Researcher: The site on molybdenum cofactor biosynthesis protein B offers the edge of a beta strand, flanked by helices and charged loops. How does a minibinder satisfy that exposed backbone while fitting the mix of greasy and polar side chains around it?

The target sequence is: MSHQEHRRLAETQTTAIPCAVLTISDSRSEATDDSGRYICTALTQAGHNVVQYAVVRDEPAQIVEMVRRFAAEGCKVIITNGGTGISRRDSTFEAIDALLEKRLPGFGELFRMLSFAEIGPAAMLSRATAGVFGGTLIFCLPGSPNAVQLGIDRLILPELAHLVWETVR

The starting binder is: RPRRPMSFSVVLDDDDPDELERRARFARRELGARGFEEDPAAAPPGSDIVVFRALVADPEEVARAIDAFREVMAELERRRR

Folding the sequences together gives this model.
Amino acid sequence: MSHQEHRRLAETQTTAIPCAVLTISDSRSEATDDSGRYICTALTQAGHNVVQYAVVRDEPAQIVEMVRRFAAEGCKVIITNGGTGISRRDSTFEAIDALLEKRLPGFGELFRMLSFAEIGPAAMLSRATAGVFGGTLIFCLPGSPNAVQLGIDRLILPELAHLVWETVR
Amino acid sequence: RPRRPMSFSVVLDDDDPDELERRARFARRELGARGFEEDPAAAPPGSDIVVFRALVADPEEVARAIDAFREVMAELERRRR
């Protein structure tokens, strides 16, 4: 069955996809989580169900535990934002990357291509990644509102139903 | 289309067990008054975290839940001295 035929099947079986949103921030005084709320709103407006949402510090054990819990509770998609920089305190990328059983390297490549068009060579710092863990599709985004809008609007939402179909067929 | 409730979770942490218990006791009361409940199953035994969970109907209720959590945490920090 061709890739285009799989895409059509995913679209004709459109159901609300159970999603989780995980915001990673080192600040205890984080005011509103505008990035996480944008993700929730965008998923809901696209017809999906945000069933889990959490805000955690950039602590690898907490991040891994929340991701495992969301997957065990039936989320098919987990979207994280934050913790993807290269400072010593940025450990989320490594923690989540270590969980991935199958990676979608094209997600990060396309993300940086689109990011380059907006911010030029600074896109090298954007360590967006995606992959599969235990039947759940995970997308990791940088935490800035612009990066979240880019990843959600240009990459994740246009292909989400198709990608979820590919993980369960 | 009907709204679907979601589980919103926040994490309280401290690497000092006595301080974690003090903060958790305060948070149980103050977040409880705002519709949160402690979720013991979400934290590994012996961990340095406590998880609180609330059911929210939509993303706008998430904003109120975040504000509630922020208010409680700010008060906790004021009492820390």

Modeller: The structures and binding effects here are all computed, and none of these binders has been made or assayed. At the start, the binder's first strand pairs through Ser7 and Ser9 with the backbone of target Val51, Tyr53 and Val55. Binder Phe8 rests on target Tyr53, and the binder's second helix reaches target Tyr53 and Arg37. This design is the initial incumbent, the one each trial edits and is judged against.

Researcher: What happens with F8E in the first strand and E77I in the second helix?

Modeller: Predicted binding is reduced, and no reliable pose emerges. Binder Glu77 had no stable contact, whereas Phe8 lay against target Tyr53. Replacing that ring with a charge is the likelier cause, though the edits are not separated.

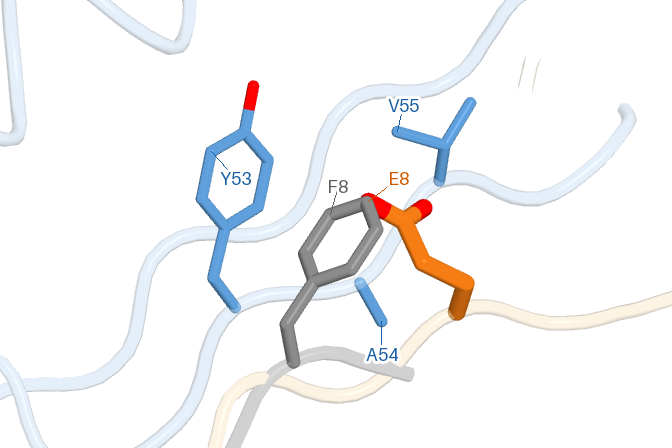
F8E is laid onto the earlier pose near target Tyr53, Ala54 and Val55, with the old side chain gray, the new one orange and target residues blue. Only one of the repeated predictions is pictured each time, with dashes for its possible hydrogen bonds; the description keeps to bonds found in a majority of the models.

Researcher: And F8Y, with A42L in a loop?

Modeller: Predicted affinity is lower, again with an uncertain pose. Binder Ala42 only grazed target Arg69. Tyrosine keeps a ring at position 8 but adds a hydroxyl that may be awkward beside target Tyr53; either edit could be responsible.

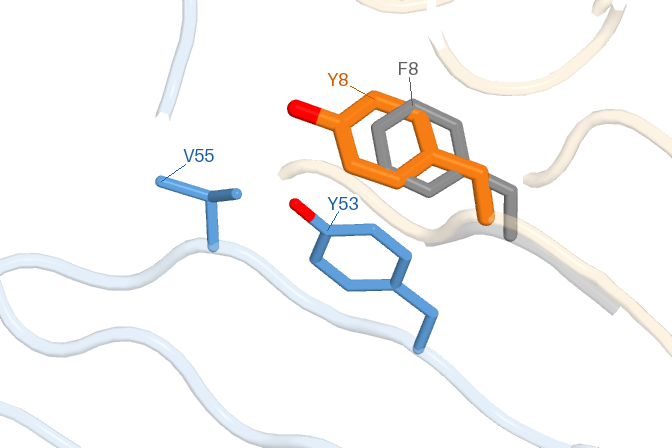
F8Y is laid onto the earlier pose beside target Tyr53 and Val55.

Researcher: What about R1S at the terminus, with P59L and V62I in the second helix?

Modeller: The modelled interface deteriorates, leaving no dependable placement. Binder Arg1 had no lasting contact, Pro59 brushed target Thr44, and Val62 leaned on target Tyr53. Both helix edits add bulk, so crowding is plausible.

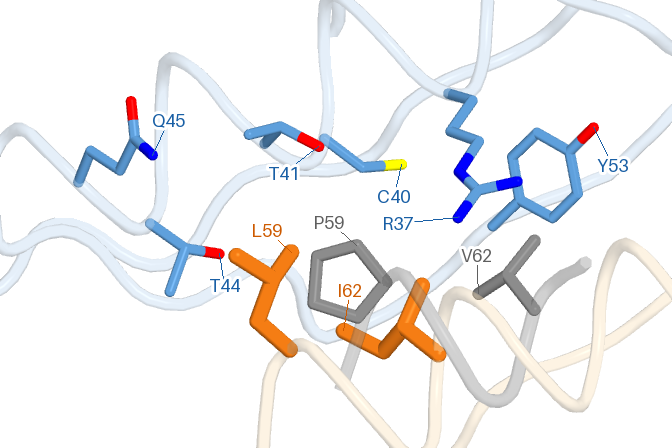
P59L and V62I are shown with target Arg37, Cys40, Thr41, Thr44, Gln45 and Tyr53.

Researcher: How does F8W fare alone?

Modeller: Predicted binding is greatly improved, making this the incumbent. Tryptophan sits on target Tyr53 as phenylalanine did, and its broader ring may seat the strand better. The pose moves: binder Ala42 and Pro44 engage target Arg69, and binder Ile49 meets target Met66.

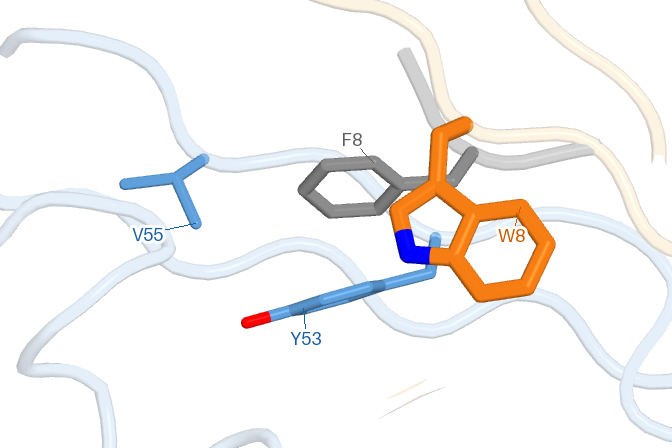
F8W is shown beside target Tyr53 and Val55.

Researcher: What do P5T and S7G do to the first strand?

Modeller: Predicted affinity is much lower, which the contacts do not explain. Binder Gly7 retains the backbone hydrogen bonds to target Val51 and Tyr53, and position 5 stays peripheral. Gaining glycine and losing proline may make the strand more flexible and costlier to order.

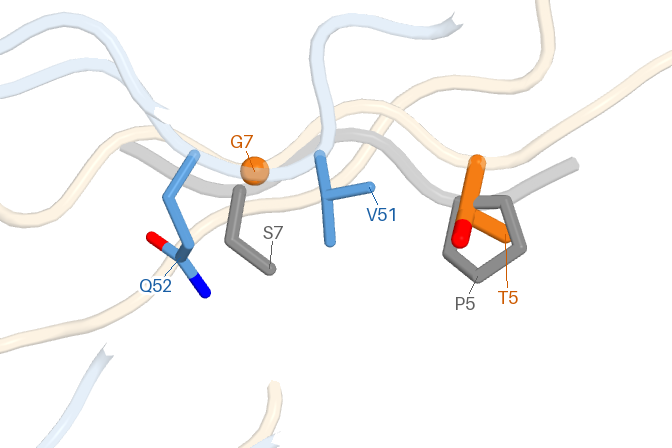
S7G and P5T are shown near target Val51 and Gln52.

Researcher: How about A42D in the loop, with R70L and M73H in the second helix?

Modeller: The modelled interface improves, and all three edits enter the incumbent. Binder Arg70 had hydrogen bonds to the target's loop and a salt bridge to its Asp34, but sat near the like charge of target Arg37. In a shifted pose, Leu70 lies against target Ala31, Thr32 and Asp33. Binder His73 contacts target Val55, where methionine touched Glu30. Binder Asp42 keeps a backbone bond to target Arg69, though it approaches the negative target Glu73. Nonpolar packing may suit the loop better than arginine's polar network, but no edit is isolated.

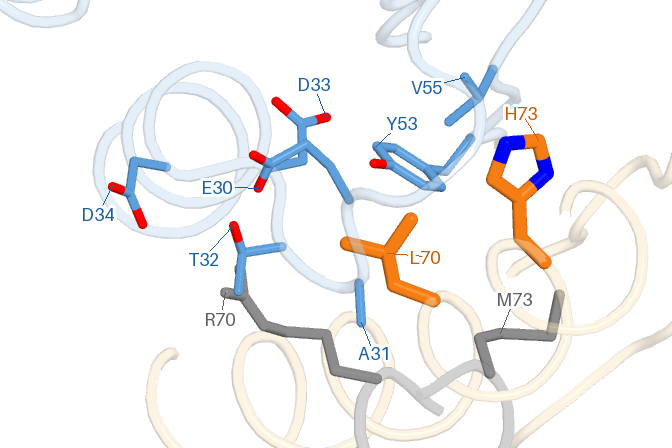
R70L and M73H are shown with target Glu30, Ala31, Thr32, Asp33, Asp34, Tyr53 and Val55.

Researcher: And S7T in the strand, with A63H and L70V in the helix?

Modeller: Predicted binding is reduced. Binder Thr7 adds packing on target Gln52, and His63 adds a hydrogen bond to target Arg37. However, the shorter Val70 trades target Ala31 for Tyr53, and binder Pro59 leaves target Thr41. A poorer helix fit may outweigh the additions.

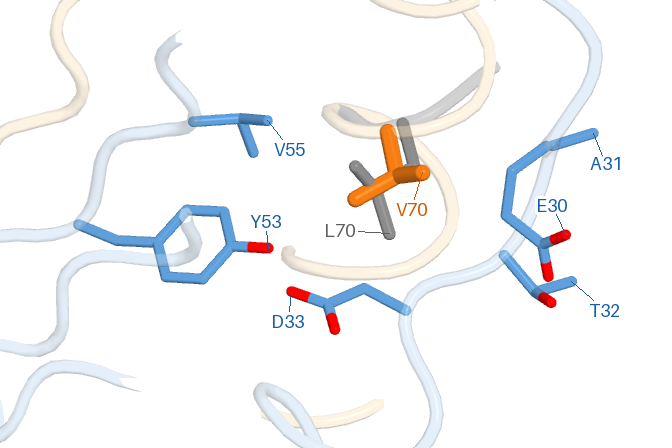
L70V is shown among target Glu30, Ala31, Thr32, Asp33, Tyr53 and Val55.

Researcher: What comes of R1Y at the terminus, with R4M and S9R in the strand?

Modeller: Predicted affinity is far lower. Binder Arg1 loses its hydrogen bonds to target Thr44, His48 and Asn49, while Met4 only skims Asn49, which Arg4 lay against. Binder Arg9 gains a salt bridge to target Glu73 but nears target Arg69, and the pose moves. Lost anchoring and charge repulsion could both contribute.

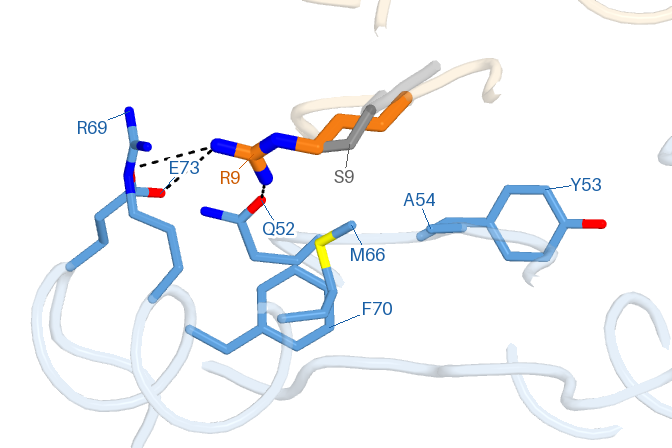
S9R is shown with target Gln52, Tyr53, Ala54, Met66, Arg69, Phe70 and Glu73.

Researcher: What about W8F in the strand, with P59A in the helix?

Modeller: Predicted binding is improved, so both are carried forward. Binder Phe8 still covers target Tyr53, and Ala59 meets target Thr41, Thr44 and Gln45 as proline did. Binder Ile66 gains target Tyr53, and binder Arg78 and Arg80 form backbone bonds with target Arg28. Alanine may let the helix settle better. Since tryptophan won earlier, this does not establish phenylalanine as the better ring.

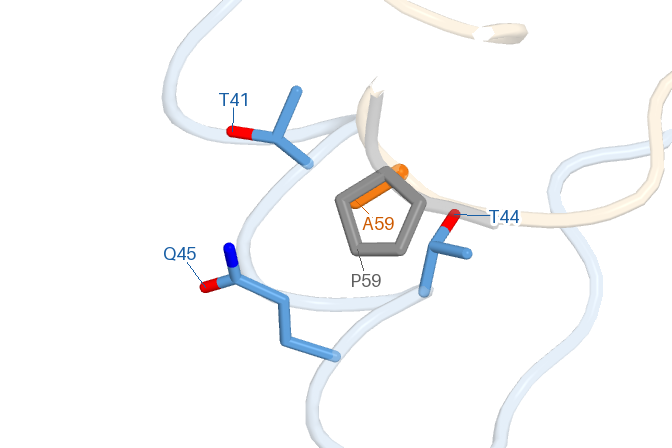
P59A is shown against target Thr41, Thr44 and Gln45.

Researcher: What if the helix carries A59K and R78E?

Modeller: The modelled interface deteriorates sharply. Binder Lys59 retains only target Thr44, and Glu78 loses the backbone link to target Arg28. The strand also slips out of register, meaning its residues change partners: binder Ser7 releases target Val51 and Tyr53, and binder Ser9 takes over Val51.

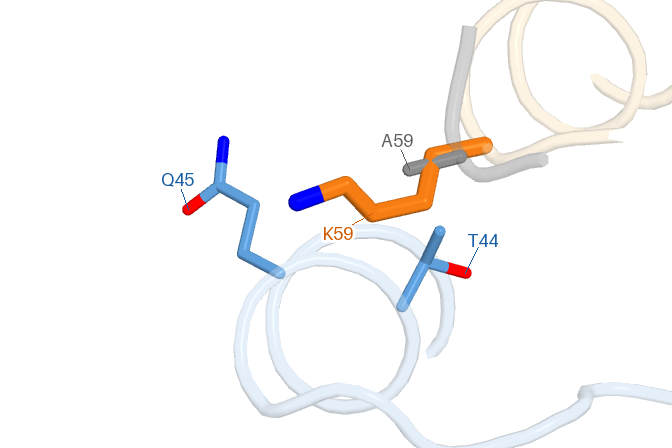
A59K is shown near target Thr44 and Gln45, with the old binder laid onto the new pose.

Researcher: And A59V alone?

Modeller: Predicted affinity is lower. Binder Val59 touches the same target residues as alanine, Thr41, Thr44 and Gln45, yet the strand slips in the same way. Its branched side chain may wedge the helix out of place, suggesting that this spot best suits a small residue.

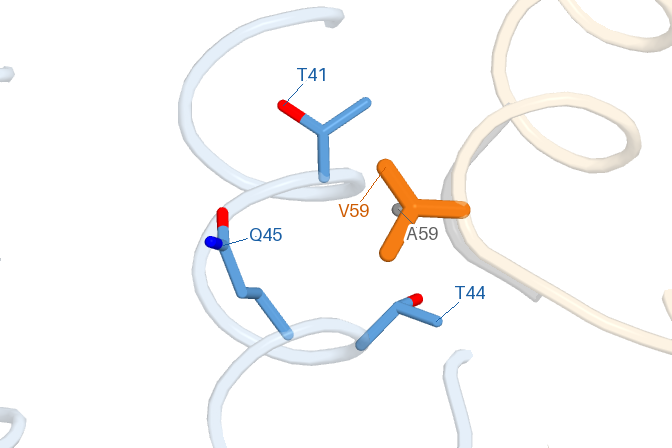
A59V is shown against target Thr41, Thr44 and Gln45.

Researcher: How do S9E in the strand, D67E in the helix and R81W at the tail fare?

Modeller: Predicted binding is greatly reduced. Binder Glu67 preserves the salt bridge to target Arg37, and Trp81 gives up only a faint touch on target Arg28. Binder Glu9 loses serine's contacts with target Met66 and Arg69 and approaches target Glu73 as the register slips. With the arginine variant, this hints that long, charged side chains fit position 9 poorly, though neither is tested alone.

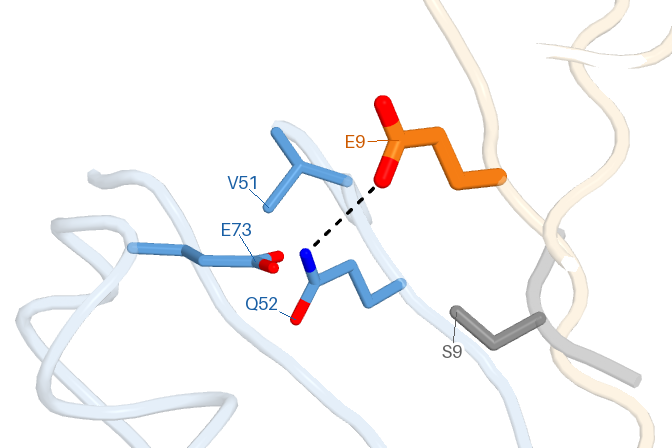
S9E is shown with target Val51, Gln52 and Glu73, with the old binder laid onto the new pose.

Researcher: What about I66V in the helix, with D58E and R80Q in the loops at its ends?

Modeller: The modelled interface deteriorates markedly. Binder position 58 remains marginal, and Val66 keeps target Cys40 and Tyr53 while adding Arg37. Binder Gln80 loses arginine's hold on target Arg28 and Arg57, and binder Ser7 comes unpaired. That tail contact may matter despite its like charges, although the smaller valine could also unsettle the helix.

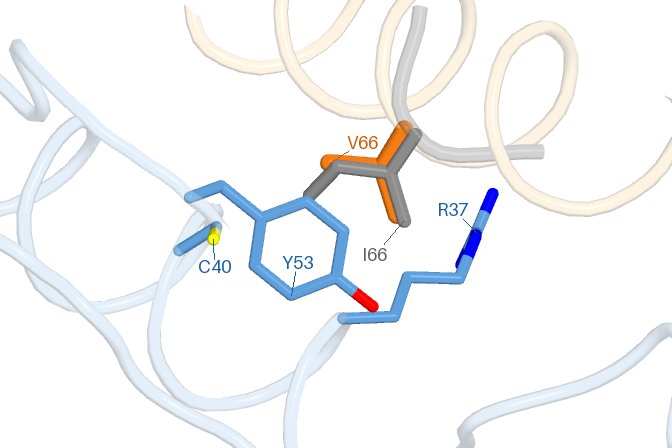
I66V is shown with target Arg37, Cys40 and Tyr53.

Researcher: What is the effect of S7D in the strand and P44D in a loop?

Modeller: Predicted affinity is much lower. Binder Asp7 loses the backbone bonds to target Val51 and Tyr53, which pass to binder Ser9 and Val11. Binder Asp13 loses its salt bridge to target Arg57, and Asp44 drops proline's faint contact with target Arg69. Aspartate is a poor strand former, which may explain the slip.

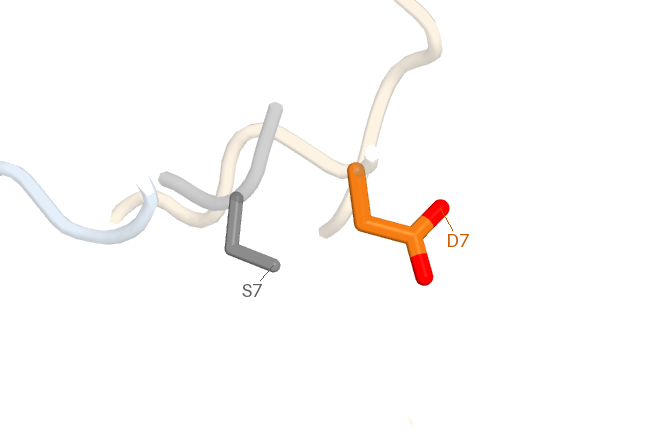
S7D is shown with the old binder laid onto the new pose and no target residue close enough to draw.

Researcher: And S7A with P44L, at those same positions?

Modeller: Predicted binding is essentially unchanged, so the incumbent stays. Binder Ala7 maintains the pairing with target Val51 and Tyr53, suggesting that serine's hydroxyl is dispensable. Binder Leu44 rests on target Arg69 without evident net benefit.

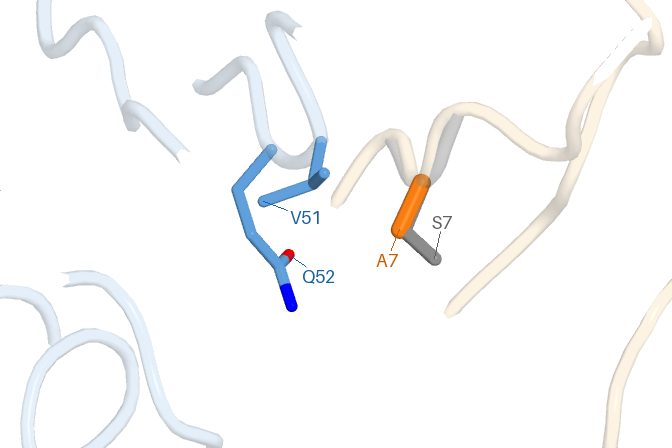
S7A is shown beside target Val51 and Gln52.

Researcher: What do F8R in the strand and A63E and H73F in the helix do?

Modeller: The modelled interface deteriorates severely, and no pose is trustworthy. The replaced binder residues lay on target Tyr53, Arg37 and Val55, respectively. As with glutamate, a charge at position 8 is suspect, but the helix edits may share the blame.

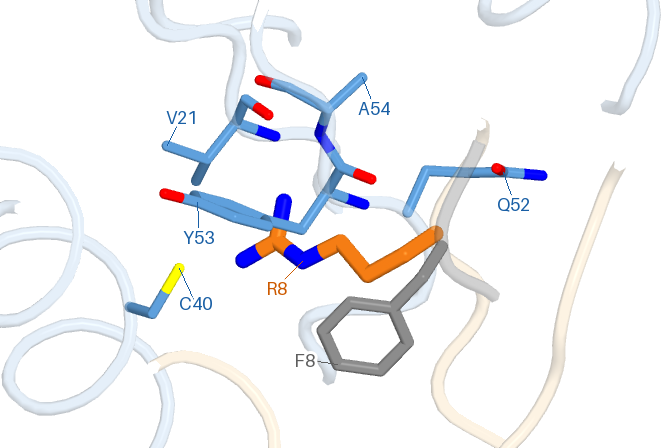
F8R is laid onto the earlier pose among target Val21, Cys40, Gln52, Tyr53 and Ala54.

Researcher: How about R4L in the strand, with A74G and R78D in the helix?

Modeller: Predicted binding is strongly reduced. Binder Leu4 cannot supply arginine's side-chain hydrogen bonds to target Asn49 and Val50. Binder Gly74 loses target Ala31, and Asp78 loses the backbone link to target Arg28. The register slips, perhaps because both ends of the interface loosen together.

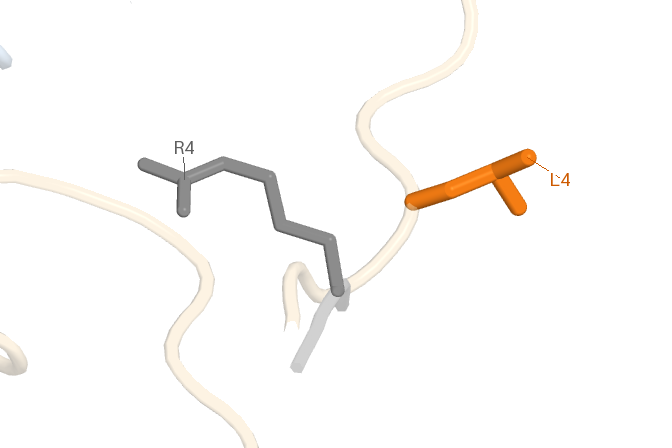
R4L is shown with the old binder laid onto the new pose and no target residue close enough to draw.

Researcher: Which design comes out best overall?

Modeller: The one carrying A42D, P59A, R70L and M73H, with position 8 back at phenylalanine. Its predicted binding is greatly improved over the start, and its interface is modelled with confidence.

Its sequence is: RPRRPMSFSVVLDDDDPDELERRARFARRELGARGFEEDPADAPPGSDIVVFRALVADAEEVARAIDAFLEVHAELERRRR

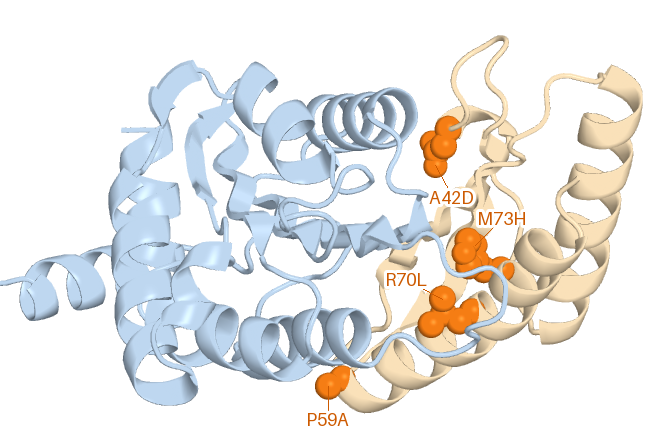
The final complex shows the target in pale blue and the binder in pale orange, with side chains that differ from the start as orange spheres.

Researcher: What does this target want from a binder?

Modeller: The predictions favor a strand held in register against target Val51 and Tyr53. On the binder, that means serine or alanine at 7, phenylalanine or tryptophan at 8 to cover target Tyr53, and a small serine at 9. Binder Arg4 hydrogen-bonds to target Asn49, and binder Asp13 pairs with target Arg57.

Along the binder's helix, they favor a small alanine at 59, nonpolar Val62 and Ile66 against target Cys40, and an acid at 67 facing target Arg37. Binder Leu70 covers the target's Ala31 to Asp33 loop, His73 meets target Val55, and Arg78 and Arg80 hold target Arg28.

They disfavor extra bulk at binder position 59, glycine or aspartate at 7, charges at 8 or 9, and removing the contacts at either end. Only F8W and A59V are single edits, so the other preferences remain inferences from combinations and modelled contacts.